Researcher: The target is a DUF4160 domain-containing protein from Bacteroidota: MPLYELIDGIKINVYSNDHLPPHIHALYNEYEAVVSITDKKVIRGLLPIPQLKKVKEIITGNEDDLLALFKALNPQIKNL

The starting nanobody, numbered sequentially along its chain, is: QVQLVESGGGVVQTGDSLMLSCTVSGHTVSDIDMGWFRQTPRKQREFVAAILRVGGVTIYGNSVKGRFTVSRDNAKNMVYLRMNSLKPEDTAVYFCAVGAKGRFFSMKSSRWDYWGQGTQVTVSS

Predicted starting complex, target first:
Amino acid sequence: MPLYELIDGIKINVYSNDHLPPHIHALYNEYEAVVSITDKKVIRGLLPIPQLKKVKEIITGNEDDLLALFKALNPQIKNL
Amino acid sequence: QVQLVESGGGVVQTGDSLMLSCTVSGHTVSDIDMGWFRQTPRKQREFVAAILRVGGVTIYGNSVKGRFTVSRDNAKNMVYLRMNSLKPEDTAVYFCAVGAKGRFFSMKSSRWDYWGQGTQVTVSS
């Protein structure tokens, strides 16, 4: 079951049974992007520029929490 | 109306074990993230452990990983912190806390909505 936070109309999910690199899913209206927690780059999908900027700010401000959460939800991933 | 009451604190010796309890009213412990923090004088509250609503996933602070275990009892609506191999640096007031609904997990104490009054743990050398 994905964990969820809603900030400024942007949903941020971290899923279990997922894969490296550590990432979040950001949803805004019809858009979805998968964004790396560590380097903040878009792995897949897209968001409008203002929302992507906000997502990167959220990741930067919460990187340790997001990494801890990703690791806890994905214990099958070794060396994380 | 949410209330949290910690219990089980006390004075113990280095190497001892101790179990803290948190009784929760006003929320169902399986529906929310529950956390333990600790505080010493002159310092901010330090994250200790959490048990998440999703699958009962547990997260630990680096200083307690491998020594402490967080758990919950849904039937009693209680959360526990089992503390093994206690050290003098574990001396603190321990608080249980309720995580904010609609926000993801955080180790920052400012991101937790409700707090108990705390229970003192003192570890003698």

Modeller: All structures and binding effects here are model predictions, so experiments might show something different.

Researcher: The first mutant has asparagine in place of Gly102 and serine in place of Met107, both in CDR3. Gly102 grazes target Glu5, while Met107 rests against target Asp64 and Ala68 and makes a backbone hydrogen bond to Asp65.

Modeller: It ranks better and becomes the parent. Ser107 keeps the backbone bond and adds another hydrogen bond to target Asp65, while Asn102 makes only light contact. A small hydroxyl plausibly suits this acidic patch, though either swap could be responsible.

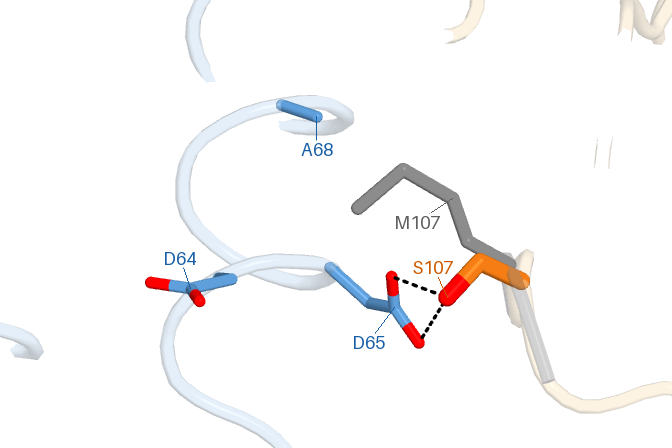
Serine in place of Met107 beside target Asp64, Asp65 and Ala68, with the old side chain gray, the new one orange and target residues blue. These views use one predicted model apiece and draw its polar contacts as dashes; the text counts only contacts that most of the models share.

Researcher: What about arginine in place of Asn102 and valine in place of Phe104? Asn102 skims the target's Tyr4 to Leu6 strand. Phe104 pairs backbones with target Tyr4 and nestles among Glu5, Ile12, Asn62, Leu66 and Leu69.

Modeller: Predicted affinity is lower. Val104 meets only target Leu3 and Tyr4, and Arg102 just brushes Leu3. Valine is probably too short to reach the hydrophobic residues that the ring covers.

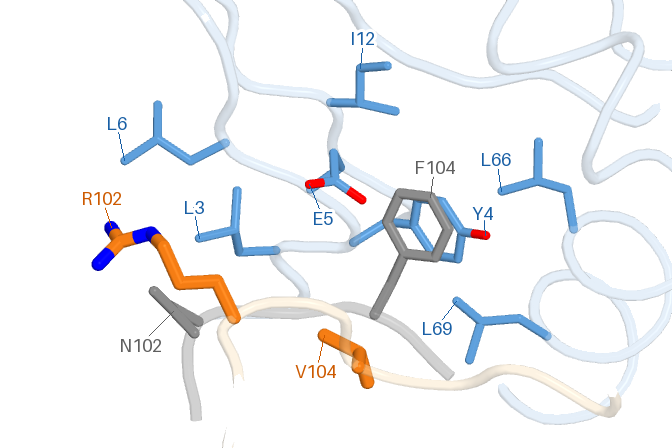
Valine in place of Phe104 and arginine in place of Asn102, near target Leu3, Tyr4 and Ile12.

Researcher: And isoleucine in place of Phe104, with alanine in place of Leu52, a CDR2 residue that lightly contacts target Leu3 and Leu69?

Modeller: That ranks far worse, with no reliable binding position to interpret. Both swaps remove hydrophobic bulk, which may matter.

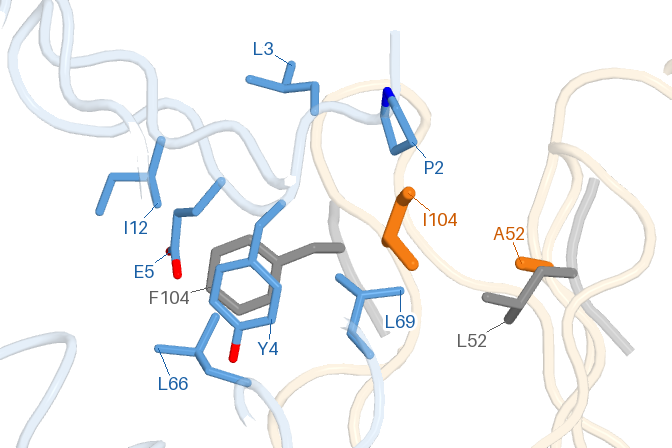
Isoleucine in place of Phe104 and alanine in place of Leu52, near target Leu3, Ile12 and Leu69.

Researcher: Next come threonine in place of Asn102, aspartate in place of Arg103, methionine in place of Phe104 and arginine in place of Lys108. Arg103 lies against target Glu5, and Lys108 hydrogen-bonds to target Gly61's backbone.

Modeller: The calculation strongly disfavors this mutant and cannot place it confidently. Aspartate might repel target Glu5, but the four swaps cannot be separated.

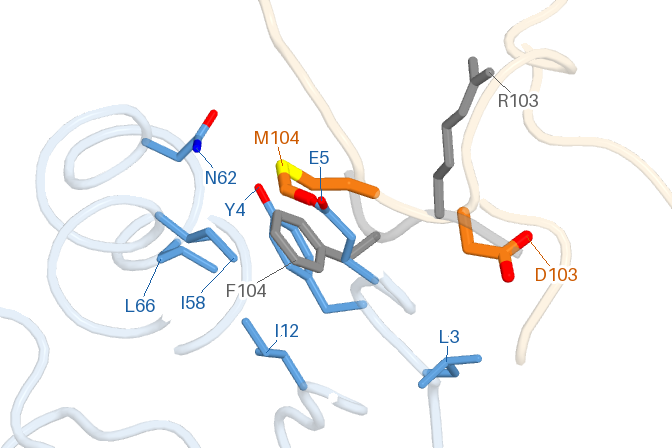
Methionine in place of Phe104 and aspartate in place of Arg103, near target Glu5, Ile12 and Leu66.

Researcher: Consider phenylalanine in place of Leu52, tyrosine in place of Arg53, methionine in place of Ile59 and asparagine in place of Ser106. On the target, Leu3 contacts Arg53; Ala68, Leu69 and Ala72 support Ile59; and Asp65 hydrogen-bonds with Ser106.

Modeller: It is predicted to bind much more weakly. The pose is uncertain, so crowding by four larger side chains is only a guess.

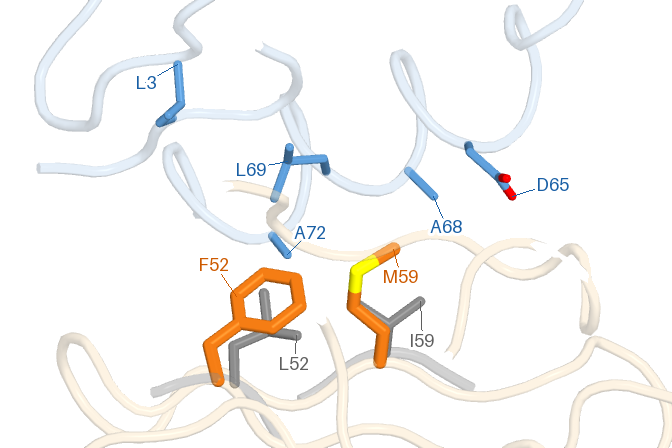
Methionine in place of Ile59 and phenylalanine in place of Leu52, near target Leu3, Leu69 and Ala72.

Researcher: What happens with leucine in place of Phe105 and glycine in place of Ser106? Both parent residues contact target Asp65.

Modeller: Predicted affinity is far lower. The binder shifts, Leu105 has no lasting contact, and Gly106 hardly reaches target Asp65. Losing both ring and hydroxyl probably loosens the hold on that helix.

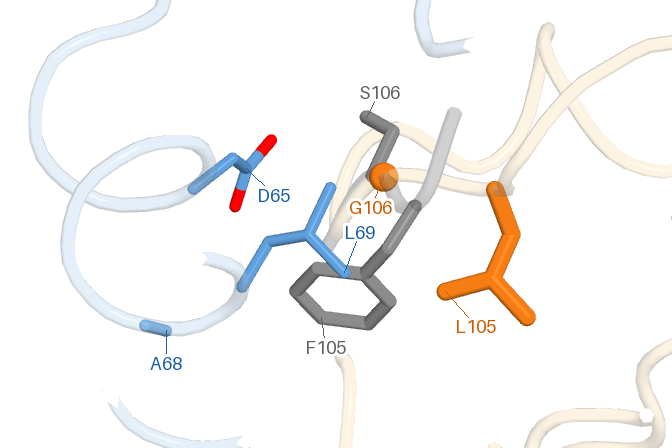
Leucine in place of Phe105 and glycine in place of Ser106, near target Asp65, Ala68 and Leu69.

Researcher: In CDR2, take tyrosine in place of Val54 and tryptophan in place of Val57. Val54 touches target Met1 and Leu3, and Val57 touches target Ala72.

Modeller: The ranking is essentially unchanged, so the parent stays. Trp57 reaches target Leu73 as well as Ala72, but Tyr54 finds no stable partner. Gain and loss may cancel.

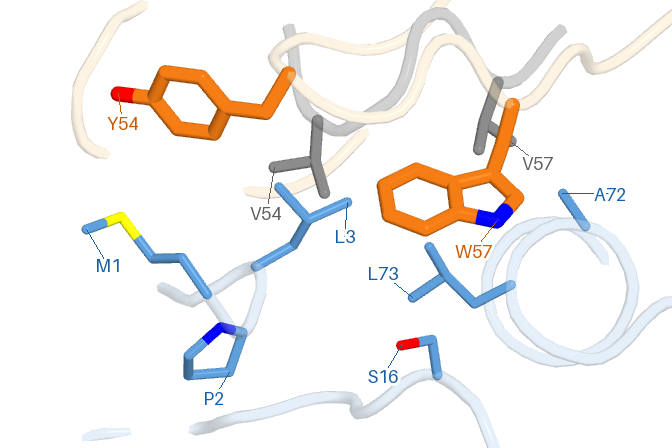
Tryptophan in place of Val57 and tyrosine in place of Val54, near target Leu3, Ala72 and Leu73.

Researcher: How about leucine in place of Ile59, tyrosine in place of Asn102, leucine in place of Phe104 and proline in place of Arg111? Arg111 forms a salt bridge with target Glu5.

Modeller: This ranks far worse and has no dependable pose. Proline cannot make that bridge and may distort the loop, though no swap can be blamed individually.

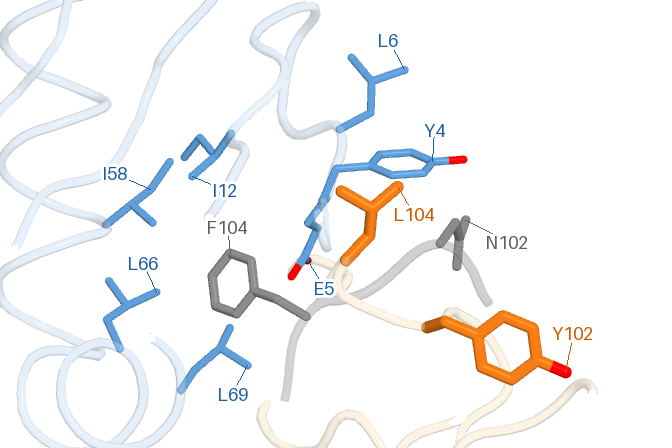
Leucine in place of Phe104 and tyrosine in place of Asn102, overlaid on the parent's pose near target Tyr4, Glu5 and Ile12.

Researcher: Another mutant has phenylalanine in place of Arg103, tyrosine in place of Phe104, isoleucine in place of Ser106 and threonine in place of Ser107. The first two positions contact target Glu5, and both serines bond to target Asp65.

Modeller: It is heavily disfavored by the calculation, and its contacts are unresolved. Removing a positive charge and a hydroxyl beside acidic residues could contribute.

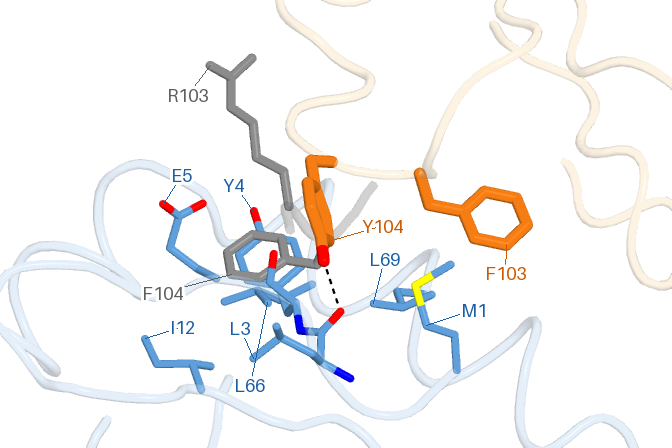
Tyrosine in place of Phe104 and phenylalanine in place of Arg103, near target Tyr4, Glu5 and Leu69.

Researcher: What of isoleucine in place of Val54, which meets target Met1 and Leu3, and alanine in place of Val57, which meets target Ala72?

Modeller: The mutant is predicted to bind more tightly and becomes the parent. Ile54 spans target Leu3 and Leu73, Ala57 retains target Ala72, and binder Phe105 gains target Leu69. Together the swaps may seat the binder better against this hydrophobic surface.

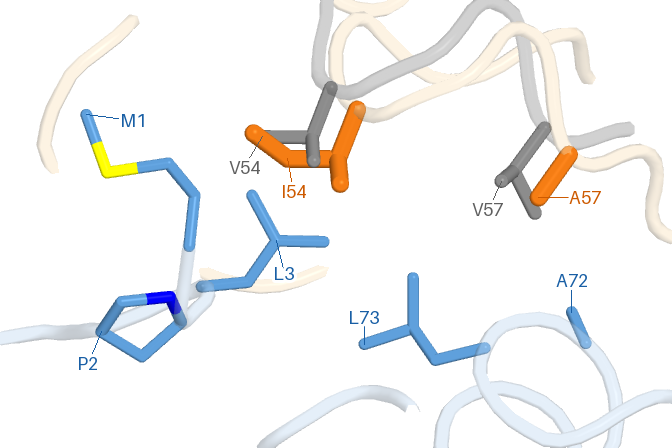
Isoleucine in place of Val54 and alanine in place of Val57, near target Leu3, Ala72 and Leu73.

Researcher: Now take glycine in place of Arg103 and isoleucine in place of Arg111. Both arginines engage target Glu5.

Modeller: Predicted affinity is much lower. Gly103 only skims target Tyr4 and Glu5, and Ile111 makes no persistent contact. The glutamate probably needs a positive partner.

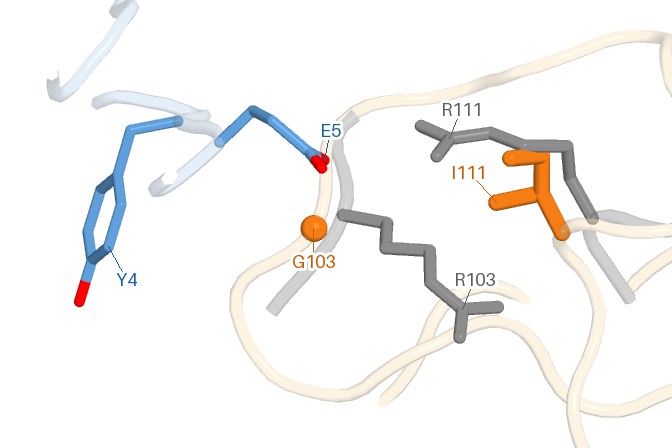
Glycine in place of Arg103 and isoleucine in place of Arg111, near target Tyr4 and Glu5.

Researcher: Suppose we have tyrosine in place of both Arg53 and Ile59, isoleucine in place of Phe105 and asparagine in place of Arg111. Their respective target partners are Leu3; Ala68 and Ala72; Asp65 and Leu69; and Glu5.

Modeller: That ranks far worse, without a trustworthy pose. Losing the charge that pairs with target Glu5 is one of several possible causes.

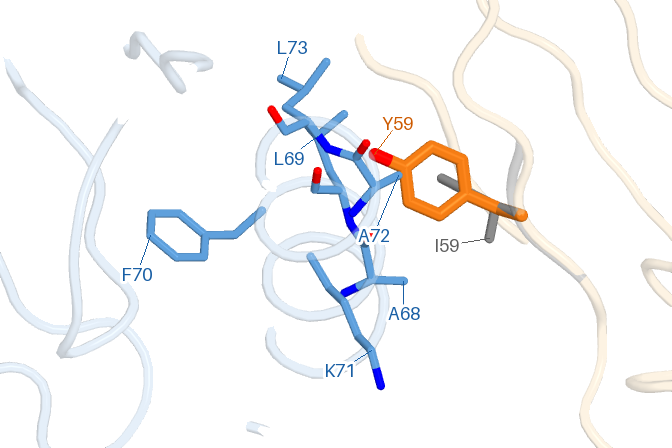
Tyrosine in place of Ile59, overlaid on the parent's pose near target Ala68, Leu69 and Ala72.

Researcher: And methionine in place of Leu52, with aspartate in place of Phe105? Leu52 brushes target Leu3, Leu69 and Leu73, while Phe105 leans on target Asp65 and Leu69.

Modeller: Binding is predicted to be far weaker, and no clear arrangement emerges. Aspartate would put negative charge beside target Asp65 and remove hydrophobic cover, both likely costly.

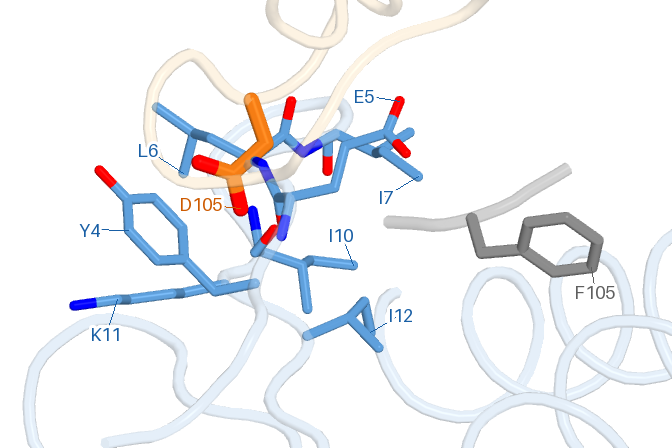
Aspartate in place of Phe105, overlaid on the parent's pose with target Glu5, Leu6 and Ile12 drawn.

Researcher: What about leucine in place of Ala57 and glycine in place of Phe104? Ala57 touches target Ala72, and Phe104's target neighbors still include Ile12, Leu66 and Leu69.

Modeller: The calculation strongly disfavors it. Leu57 contacts target Leu73, but binder Ile54 loses its packing. Gly104 makes only a backbone bond with target Tyr4, which probably cannot compensate for the missing ring.

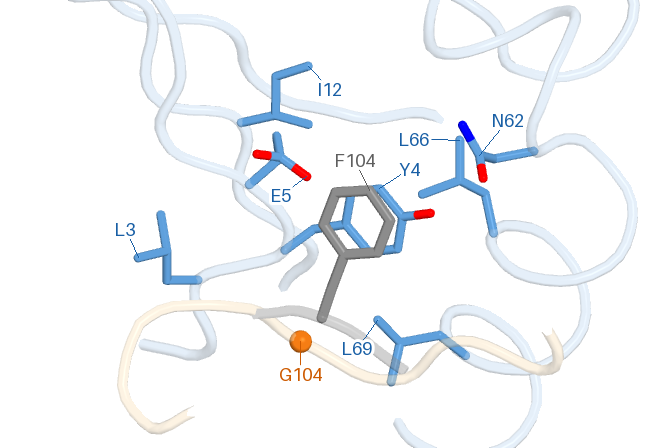
Glycine in place of Phe104, near target Tyr4, Ile12, Leu66 and Leu69.

Researcher: Next are valine in place of Ile54, proline in place of Lys101, glycine in place of Asn102 and leucine in place of Phe104. Ile54 touches target Leu3 and Leu73, Lys101 has no regular partner, and Asn102 and Phe104 adjoin target Glu5.

Modeller: Predicted affinity is about the same, and the parent stays. Val54 keeps both contacts. Leu104 fits against target Leu3, Tyr4, Glu5, Ile12 and Leu69, suggesting that this position need not be aromatic.

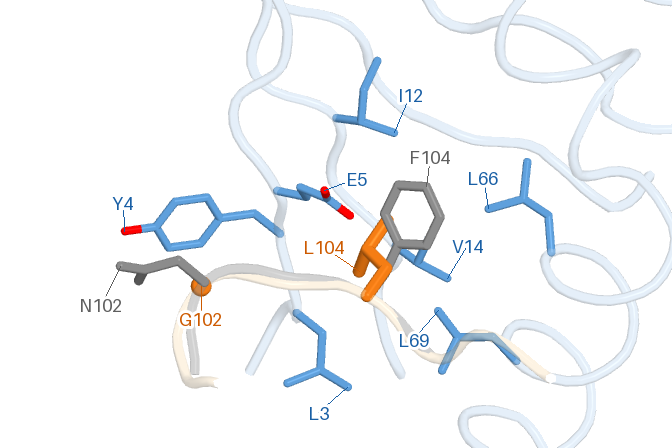
Leucine in place of Phe104 and glycine in place of Asn102, near target Tyr4, Glu5 and Ile12.

Researcher: What if valine in place of Ile54 and leucine in place of Phe104 come with asparagine in place of Met34 and glycine in place of Ser110? Neither Met34, in CDR1, nor Ser110, in CDR3, consistently touches the target.

Modeller: This ranks better and becomes the parent. The binder shifts so that Leu104 pairs backbones with target Leu3 and contacts Met1 through Tyr4, Val14 and Leu69. Binder Arg103 gains a salt bridge to target Glu5, and Lys108 a hydrogen bond to target Asn62. Asn34 and Gly110 make no steady contact, so any contribution from them is presumably indirect.

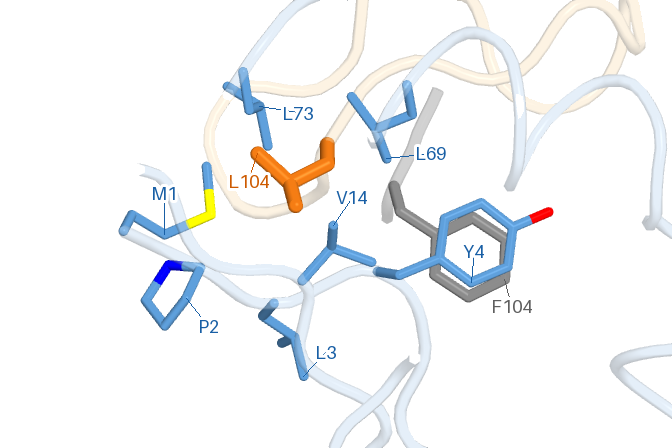
Leucine in place of Phe104, near target Met1, Leu3, Val14 and Leu69.

Researcher: And glutamate in place of Ile59, with aspartate in place of Arg103? Ile59 rests on target Ala68 and Ala72, while Arg103 touches target Leu3 and bridges to Glu5.

Modeller: Predicted affinity is far lower, with no convincing pose. Glutamate probably suits the nonpolar patch poorly, and aspartate may repel target Glu5.

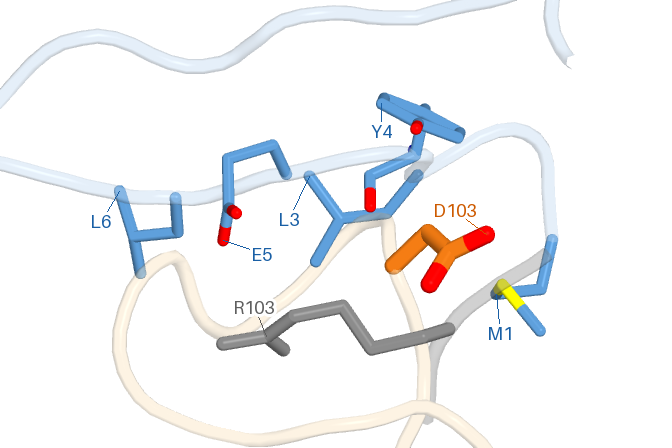
Aspartate in place of Arg103, overlaid on the parent's pose near target Leu3 and Glu5.

Researcher: Which design comes out best overall?

Modeller: The one carrying Asn34, Ala57, Asn102, Leu104, Ser107 and Gly110, with Val54 restored. It ranks far better than the start and has a confidently predicted interface: QVQLVESGGGVVQTGDSLMLSCTVSGHTVSDIDNGWFRQTPRKQREFVAAILRVGGATIYGNSVKGRFTVSRDNAKNMVYLRMNSLKPEDTAVYFCAVGAKNRLFSSKSGRWDYWGQGTQVTVSS

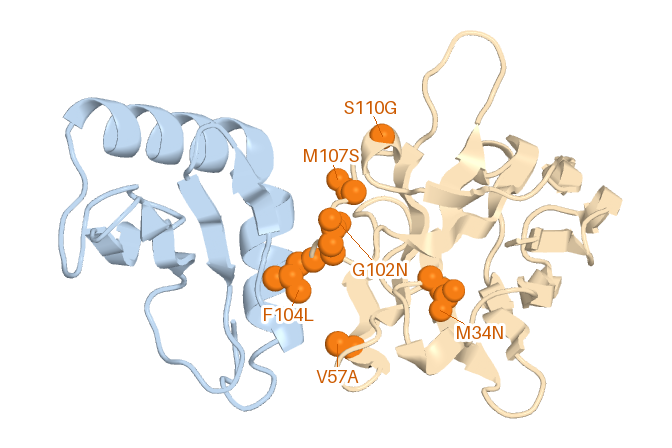
The final complex, with the target pale blue, the binder pale orange and side chains that differ from the start as orange spheres.

Researcher: So what does this target want from a binder?

Modeller: The predictions favor leucine or phenylalanine at binder position 104, packing between the target's N-terminal segment and Leu69. Around it, they favor Arg103 and Arg111 facing target Glu5, Phe105 and a small hydrogen-bonding Ser107 at target Asp65, and Lys108 bonding to target Gly61 and Asn62. In CDR2, modest nonpolar residues at 54, 57 and 59 suit target Ala68, Ala72 and Leu73, while aromatics at 54 and 57 together bring no gain.

They disfavor mutants that put acids at 59, 103 or 105, shrink 104 to valine or glycine, or give up Arg103, Phe105, Ser106 or Arg111. Every mutant combines swaps, so each of these preferences remains an inference.